Nanobody designs against an Alteromonas helix-turn-helix regulator

The target is a helix-turn-helix transcriptional regulator from Alteromonas, and the sequence shown may be one domain of it. The site is a stretch of helix with exposed nonpolar and acidic side chains, together with a neighbouring loop. The binder is a 126-residue nanobody. All structures and binding effects described here are computed predictions, not measurements.

Target sequence: MQSLSHPPHPGQYFQDKYLFKGKATLTELASAMSISTTLALEFSHGLLDVDYPKAVALGRYTKTSPTFWLALQREYDEHIADFIKQVESFRPEEVVQLHNVA

Starting nanobody: QVQLVESGGGLVQAGDSLRLSCAASGRALGQGVMGWFRQALGKEREFVAVITYRIGRTYYTDSVKGRFTISRDNAKNTVYLQMNSLKPEDTAVYYCARLRPYDFGRLMGPSGYAYWGQGTQVTVSS

The two are predicted to dock like this:
Amino acid sequence: MQSLSHPPHPGQYFQDKYLFKGKATLTELASAMSISTTLALEFSHGLLDVDYPKAVALGRYTKTSPTFWLALQREYDEHIADFIKQVESFRPEEVVQLHNVA
Amino acid sequence: QVQLVESGGGLVQAGDSLRLSCAASGRALGQGVMGWFRQALGKEREFVAVITYRIGRTYYTDSVKGRFTISRDNAKNTVYLQMNSLKPEDTAVYYCARLRPYDFGRLMGPSGYAYWGQGTQVTVSS
């Protein structure tokens, strides 16, 4: 998994802080969020975004506030948008360099 | 399993317009960062455009700026590519894709994308 130099997606955060730490399972997450285990896996990979109902469910399950999960989602979205804005300001040579860093 | 499904391709004349659509089949999954790529016969898949779905920030490869517009429908979890003033050089299979959540630096490369559609052919005759 790539080292993070940016705010994680909420699902990546959950994977790193709960799943990999043994504090949760995919089955428990799916039950807590009232979703299938397939969608819980997608969430843990950052492929299912957090809306208000999901934030409430996550907060209840993890003993955190729903606003924590919504803020993670917002910070991730804003970081990507800001990265893309930076890409627009570079010359084509510089854009290739930004692309190759990942 | 989720697949992205492109539609709207076809055969058109130079100067015409087409609108491509990209929707997730069955479930709404790729709302993060969505992109369009294209692959002409005998060439590598190349970046066309990208949108951050929630915020609507866009970026385009130089050859399509001013002619193509990427957009999304918040209600339908669908991404569009409006292609105006089409040229024979735009002939390709067009693919939509969803960026891996932490692969921002690979935004313009196909290796950064997790899900891909099957593609839709666009052919522009002179």
């Amino acid at each position: 998994m790539q080292s993070l130099s940016h705010p994680p997606h909420p699902g990546q955060y959950f994977q790193d802080k709960y799943l990999f730490k043994g504090k949760a399972t995919l089955t428990e997450l799916a039950s807590a969020m009232s979703i299938s285990t397939t969608l819980a896996l997608e969430f843990s990979h950052g492929l299912l975004d957090v809306d208000y109902p999901k934030a409430v469910a996550l907060g209840r399950y993890t003993k955190t506030s729903p606003t924590f999960w919504l803020a993670l989602q917002r910070e991730y979205d804003e970081h990507i948008a800001d990265f893309i804005k930076q890409v627009e300001s570079f010359r084509p040579e510089e854009v290739v360099q930004l692309h190759n860093v990942a | 399993q989720v697949q992205l499904v492109e539609s709207g391709g076809g055969l058109v004349q130079a100067g015409d317009s087409l609108r491509l659509s990209c929707a997730a089949s069955g479930r709404a999954l790729g709302q993060g960062v969505m992109g369009w790529f294209r692959q002409a016969l005998g060439k590598e898949r190349e970046f066309v455009a990208v949108i951050t779905y929630r915020i609507g920030r866009t970026y385009y490869t130089d050859s399509v700026k001013g002619r193509f517009t990427i957009s999304r429908d918040n209600a339908k979890n669908t991404v569009y590519l409006q292609m105006n003033s089409l040229k024979p050089e735009d002939t390709a299979v067009y693919y939509c894709a969803r960026l891996r959540p932490y692969d921002f630096g690979r935004l313009m490369g196909p290796s950064g994308y997790a899900y891909w559609g099957q593609g839709t052919q666009v052919t522009v005759s002179s």

Numbering runs sequentially along each chain, not by an antibody scheme. At the start, CDR2 lies along the target's helix from Asp77 to Glu88, while CDR3 reaches both that helix and the loop from Gly46 to Asp49. All mutations are in the nanobody, and each design is built from and compared with the running best, initially the starting sequence.

Design 1. Y102R and L107R put positive charges in CDR3, replacing a tyrosine that touches target Gln12 and a leucine that rests on target Ile84. The design ranks far worse and is dropped. No reliable complex emerges, so its contacts are unknown. Arginine is plausibly a poor partner for the nonpolar Ile84, but either mutation could be responsible.

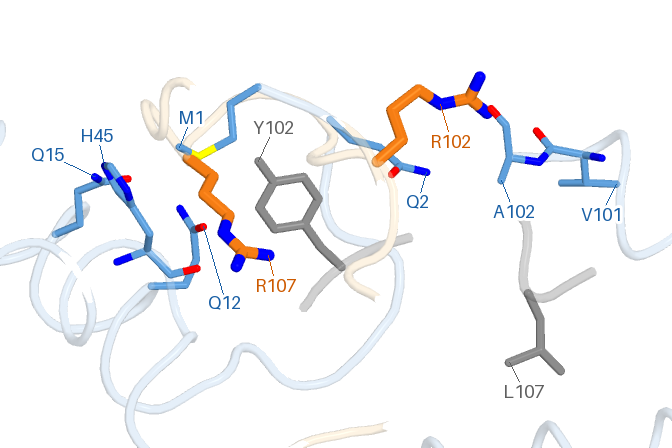
Y102R and L107R overlaid on the starting pose near target Gln12, Gln15 and His45, with old side chains gray, new ones orange and target residues blue. In every panel, a dashed line is a polar contact in that particular model; the text counts only contacts that most of the models share.

Design 2. F104W and G109W add two tryptophans to CDR3. Phe104 sits among target Tyr76, His79, Ile80 and Phe83, while Gly109 has no lasting contact. Predicted affinity rises, and this becomes the running best. Trp104 keeps those neighbours and also reaches target His6, and binder Leu107 shifts from target Ile84 to Phe83. The larger ring probably fills this aromatic pocket better. Trp109 makes no consistent contact here, though it may still contribute.

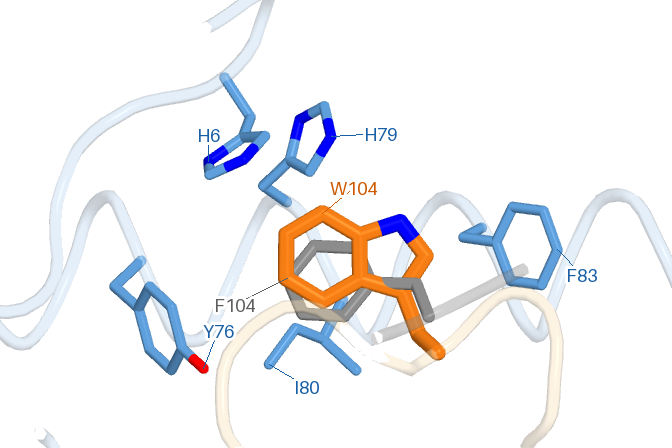
F104W among target His6, Tyr76, His79, Ile80 and Phe83.

Design 3. Q31R changes a CDR1 glutamine lying against target Asp49, and Y115E changes a CDR3 tyrosine that hydrogen-bonds to target Glu42 and leans on Leu47. Predicted binding is much weaker, and neither mutation is kept. The model cannot settle on a bound arrangement. Glu115 would face another carboxylate in Glu42, making repulsion a reasonable suspect, although the arginine is not tested separately.

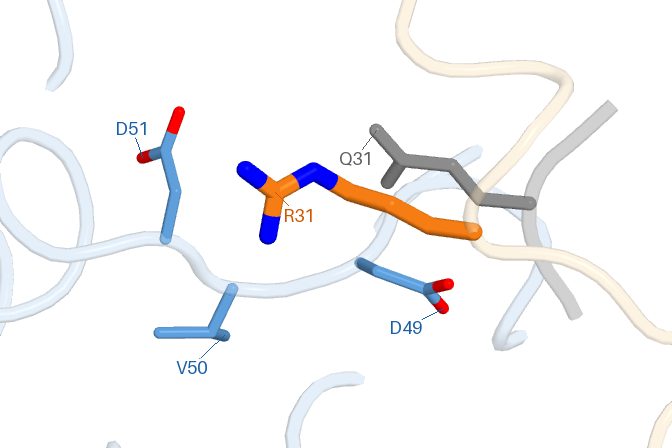
Q31R beside target Asp49, Val50 and Asp51.

Design 4. Y102W and Y115L replace two CDR3 tyrosines. Tyr102 now touches target His6 and Tyr76, hydrogen-bonds to the His9 backbone and bonds to Tyr76 through its own backbone; Tyr115 meets target Glu42 and Leu47. The pair ranks worse and is set aside. Trp102 hydrogen-bonds to target Gln12 instead, and Leu115 loses regular contact. Leucine's side chain cannot hydrogen-bond to Glu42, which may account for part of the decline.

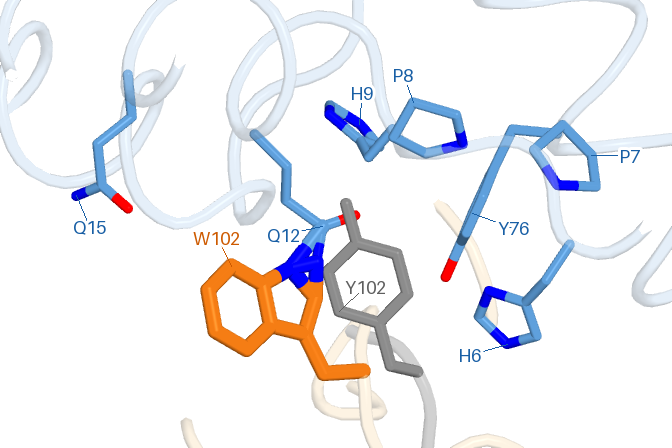
Y102W near target His6, His9, Gln12 and Tyr76.

Design 5. V33I adds one carbon to a CDR1 valine that touches target Ile80. Predicted affinity falls sharply, so valine stays. Ile33 still meets Ile80, but binder Arg54 shifts its packing from target Asp49 toward Asp77, and binder Arg98 loses a hydrogen bond to the target's Leu47 backbone. The space seems tight enough that a little extra bulk disturbs nearby polar contacts.

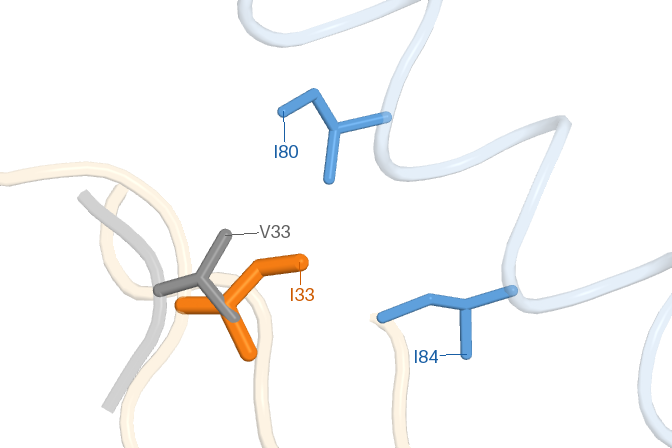
V33I beside target Ile80 and Ile84.

Design 6. Y59H and Y102H exchange tyrosines for histidines. Tyr59, in CDR2, lies over target Val87 and Glu88, and Tyr102 sits by target His6, His9 and Tyr76. The ranking is essentially unchanged, and the running best stands. His59 retains only Glu88, His102 moves to target Gln12, and binder Pro101 gains a backbone hydrogen bond to target Tyr76. Both positions appear to accept a smaller polar ring, perhaps because new contacts offset lost ones.

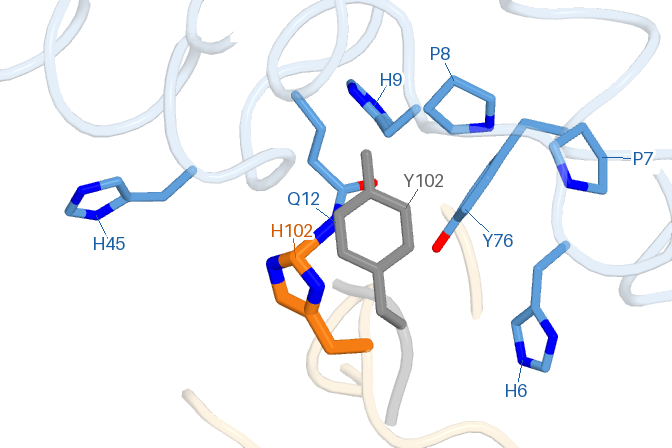
Y102H near target His6, His9, Gln12 and Tyr76.

Design 7. L99V shortens a CDR3 leucine that makes no persistent contact with the target. The result ranks far worse and is discarded. The complex can no longer be placed with confidence, which direct contacts do not explain. Leu99 may support the shape of CDR3 in a way that valine, branched close to the backbone, cannot.

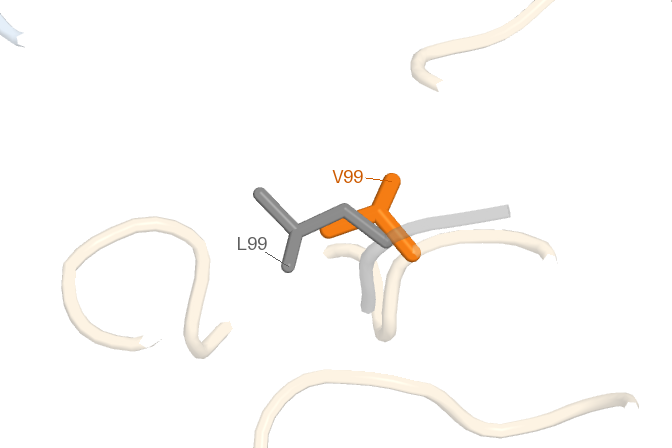
L99V, with no target residue close enough to be drawn.

Design 8. R57E reverses the charge of a CDR2 arginine lying along target Ala81, Ile84 and the like-charged Lys85. Y102F removes the hydroxyl from the tyrosine by target His6, His9 and Tyr76. Predicted binding is far weaker, and the pair is rejected. Glu57 keeps the same neighbours, while Phe102 moves to target Gln12. Histidine made a similar move without apparent cost, so the contacts leave the loss unexplained. Removing an apparent charge clash does not guarantee a gain.

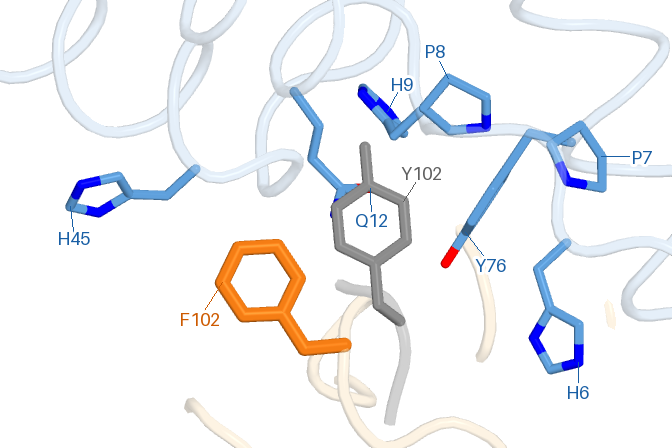
Y102F near target His6, His9, Gln12 and Tyr76.

Design 9. R54N replaces the CDR2 arginine that forms salt bridges with target Asp49 and Asp77, and P101V replaces the CDR3 proline against target Gly46 and Leu47. Predicted affinity drops steeply, and both originals stay. No dependable binding geometry is found. Asparagine lacks the charge and reach to bridge the aspartates, and valine lacks proline's backbone constraint; either loss could be enough.

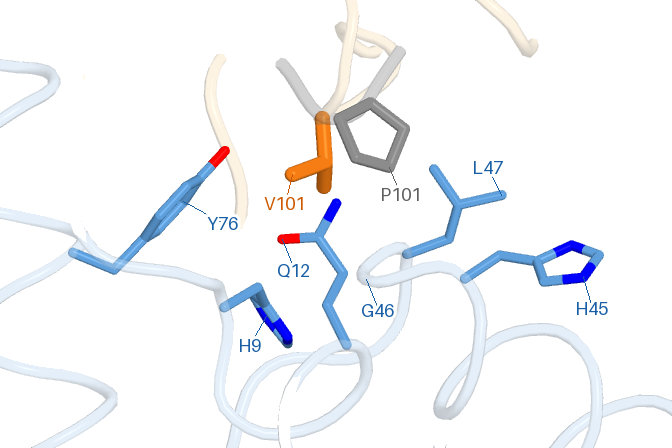
P101V near target Gln12, Gly46, Leu47 and Tyr76.

Design 10. R98G removes a CDR3 side chain that pairs with target Asp49, lies against Leu47 and hydrogen-bonds to its backbone. Y102F again alters the tyrosine by target His6, His9 and Tyr76. This design ranks far worse and goes no further. Its position on the target is uncertain. Since Phe102 still allowed a defined complex in design 8, losing the arginine is the likelier cause, though it is not isolated.

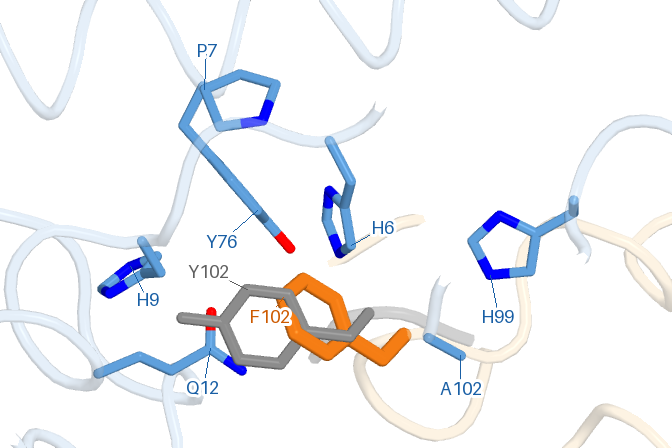
Y102F near target His6, His9, Gln12 and Tyr76.

Design 11. I55V trims a CDR2 isoleucine touching target Asp77, Glu78 and Ala81, and L107A trims the CDR3 leucine on target Phe83. Predicted binding weakens greatly, so neither is retained. The prediction yields no trustworthy complex. Both mutations remove nonpolar surface from against the same helix, suggesting that at least one of these positions needs its full size.

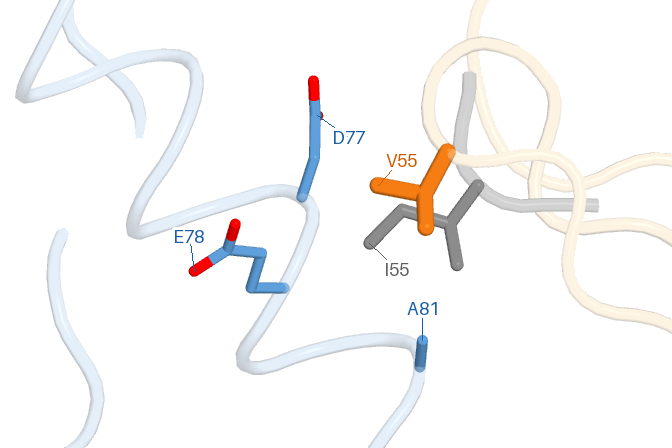
I55V beside target Asp77, Glu78 and Ala81.

Design 12. G105T and R106Q change adjacent CDR3 residues. Gly105 only grazes target Phe83 and His99, and Arg106 has no regular partner. The design ranks better and takes over as the running best. Thr105 rests on Phe83, while Gln106 lies against His99 and hydrogen-bonds to the target's Leu98 backbone. Binder Leu107 regains target Ile84 and Met108 reaches Val87, though Tyr102 leaves target His6 and His9. The likely benefit, which cannot be divided between the mutations, is a closer fit to the helix and C-terminal tail.

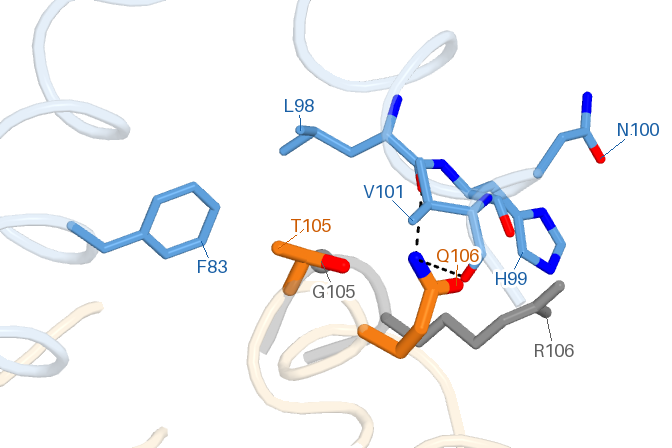
G105T and R106Q near target Phe83, Leu98, His99 and Asn100.

Design 13. Q106R restores arginine in place of the glutamine bonded to the target's Leu98 backbone. W109D replaces a tryptophan that now covers target Val95, Leu98 and His99 and hydrogen-bonds to His99. Predicted affinity falls a long way, and the running best is kept. Arg106 merely brushes His99, and Asp109 has no stable partner. Together they probably release the tail, whose nonpolar side chains offer little to a small carboxylate.

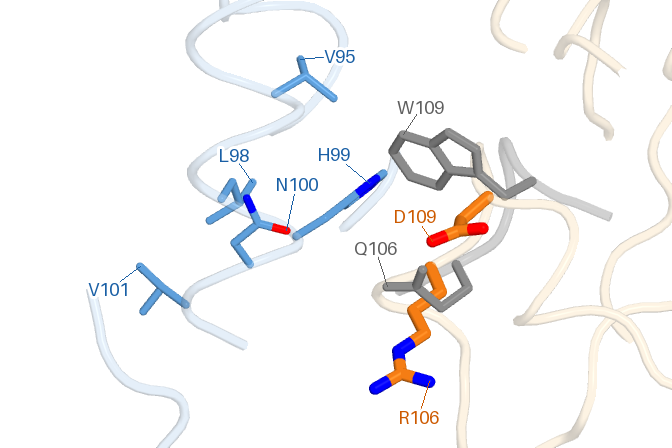
Q106R and W109D near target Val95, Leu98, His99 and Asn100.

Design 14. Y115N shrinks the CDR3 tyrosine that touches target Glu42 and Leu47 and hydrogen-bonds to Glu42. Predicted binding is stronger, making this the running best. Asn115 keeps the hydrogen bond without the ring's packing. Binder Arg98 recovers its bond to the target's Leu47 backbone, and Pro101 trades target Leu47 for His9 and Gln12. A compact hydrogen-bond donor seems to suit this spot, consistent with the poorer designs carrying glutamate or leucine, neither of which can donate.

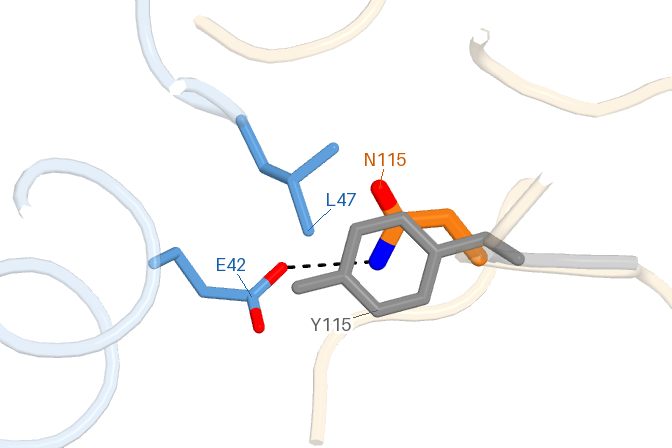
Y115N beside target Glu42 and Leu47.

Design 15. Y59H revisits the tyrosine over target Val87 and Glu88, while M108L changes a CDR3 methionine touching target Val87 and Val95. Predicted affinity holds about level, and the mutations are not adopted. His59 keeps both neighbours and adds a hydrogen bond to Glu88, but Leu108 only skims the valines. A small gain and a small loss may cancel, or neither may matter much.

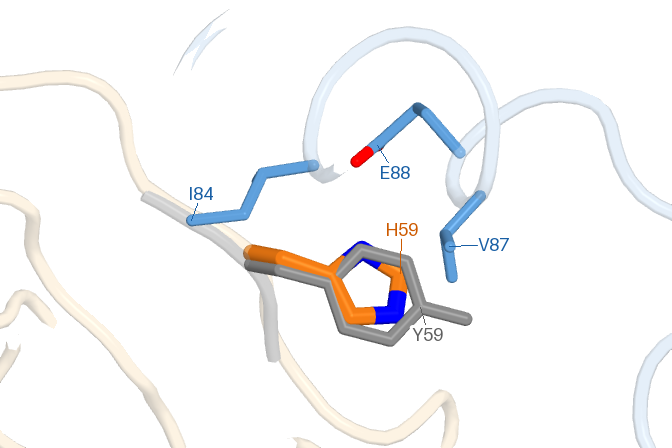
Y59H beside target Ile84, Val87 and Glu88.

Design 16. P101Q replaces the CDR3 proline now nestled among target His9, Gln12, Gly46 and Tyr76. It ranks far worse, so proline remains. No convincing bound structure results. This single mutation shows the position matters in its own right, probably because the compact ring both fits the hollow and stiffens the loop.

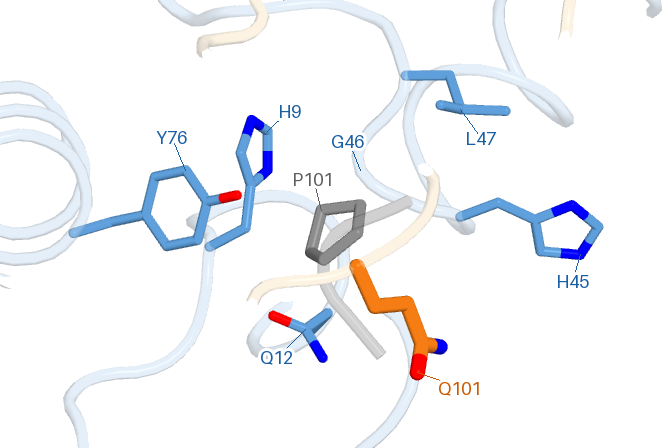
P101Q overlaid on the running best's pose near target His9, Gln12, Gly46 and Tyr76.

Design 17. Y102F alters a tyrosine that now touches target Gln12 and hydrogen-bonds to Gln15, and W109D removes the tryptophan on target Val95, Leu98 and His99. Predicted binding is much weaker, and the design is abandoned. Phe102 loses the hydrogen bond and hardly reaches Gln12, while Asp109 disengages. Lost contact at both places plausibly contributes, but neither mutation is tested alone.

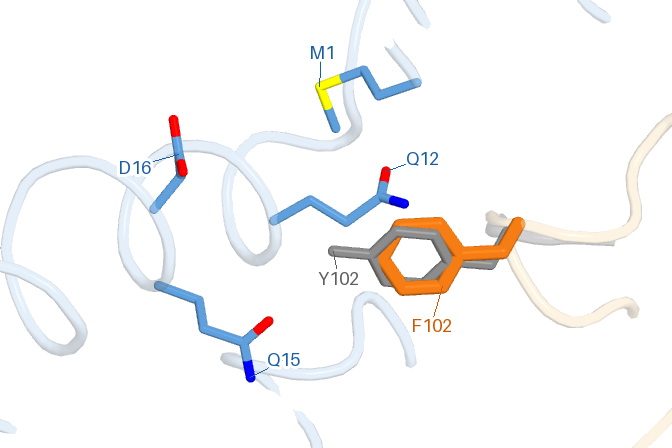
Y102F near target Gln12, Gln15 and Asp16.

Design 18. P101Q, at the proline among target His9, Gln12, Gly46 and Tyr76, is combined with M108F, at the methionine on target Val87 and Val95. Predicted affinity falls heavily, and neither change survives. The binding mode is unresolved. P101Q does this alone, so little can be learned about the phenylalanine.

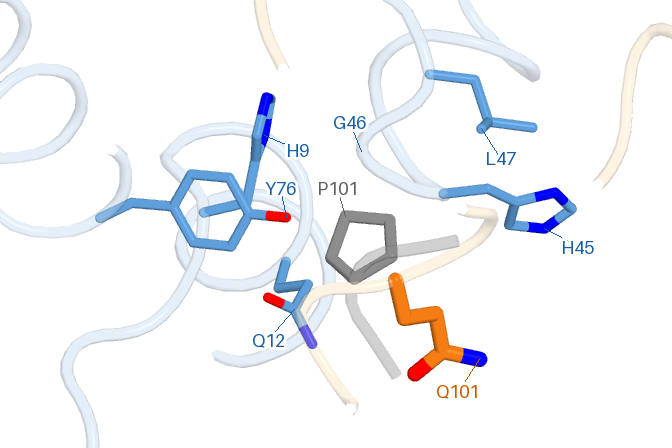
P101Q overlaid on the running best's pose near target His9, Gln12, Gly46 and Tyr76.

Design 19. Y59L replaces the tyrosine over target Val87 and Glu88, and M108F replaces the methionine on target Val87 and Val95. The design ranks about the same and does not displace the running best. Leu59 keeps its neighbours and adds target Ile84, while Phe108 meets target Pro92 and Val95. Both positions appear adaptable, presumably because different side chains can cover this nonpolar patch.

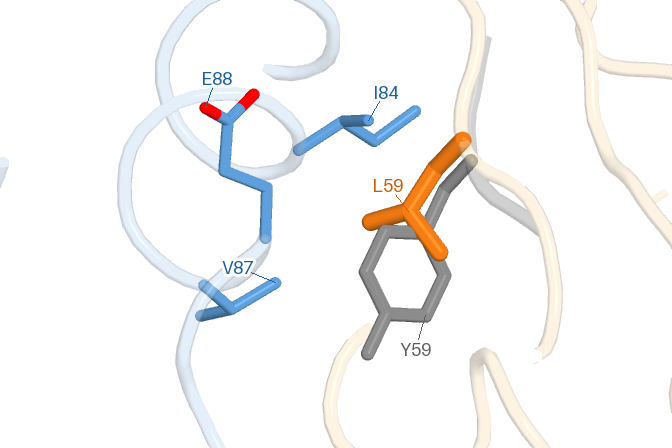
Y59L beside target Ile84, Val87 and Glu88.

The overall best is design 14, which carries F104W, G105T, R106Q, G109W and Y115N. It ranks far better than the starting nanobody, and its interface is predicted with confidence.

Final nanobody: QVQLVESGGGLVQAGDSLRLSCAASGRALGQGVMGWFRQALGKEREFVAVITYRIGRTYYTDSVKGRFTISRDNAKNTVYLQMNSLKPEDTAVYYCARLRPYDWTQLMWPSGYANWGQGTQVTVSS

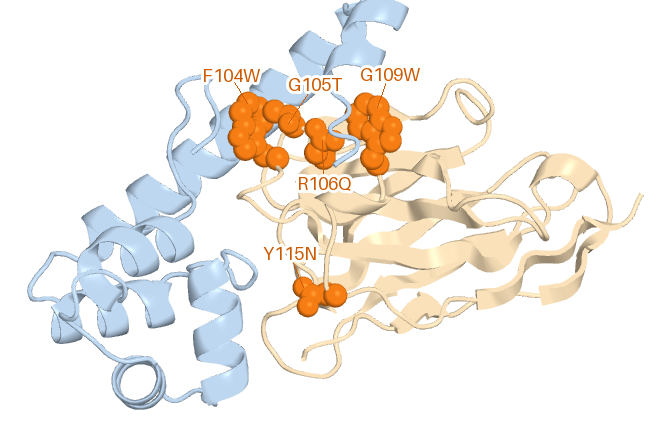
The final complex, with the target pale blue, the nanobody pale orange and side chains that differ from the start as orange spheres.

Against this target, the predictions favor a nonpolar centre flanked by specific polar contacts. Binder Trp104 supplies a large aromatic among target His6, His79, Ile80 and Phe83, with Thr105, Leu107 and Ile55 covering more of the helix. Binder Arg54 and Arg98 provide long, positive side chains for target Asp49, and Arg54 also reaches Asp77. The target's tail is held by an amide at binder position 106 and a tryptophan at 109. Most of this evidence comes from paired mutations.

Single mutations give the clearest guidance: the predictions favor keeping binder Val33, Leu99 and Pro101, and placing a small neutral donor such as Asn115 opposite target Glu42. Binder positions 59 and 108 tolerate several side chains, and 102 does best with tyrosine or histidine. The predictions argue against extra bulk at 33, trimming the helix contacts, and removing the salt-bridging arginines. Acidic residues at binder positions 57, 109 and 115 appear only in much poorer designs and are best avoided, although none is tested alone.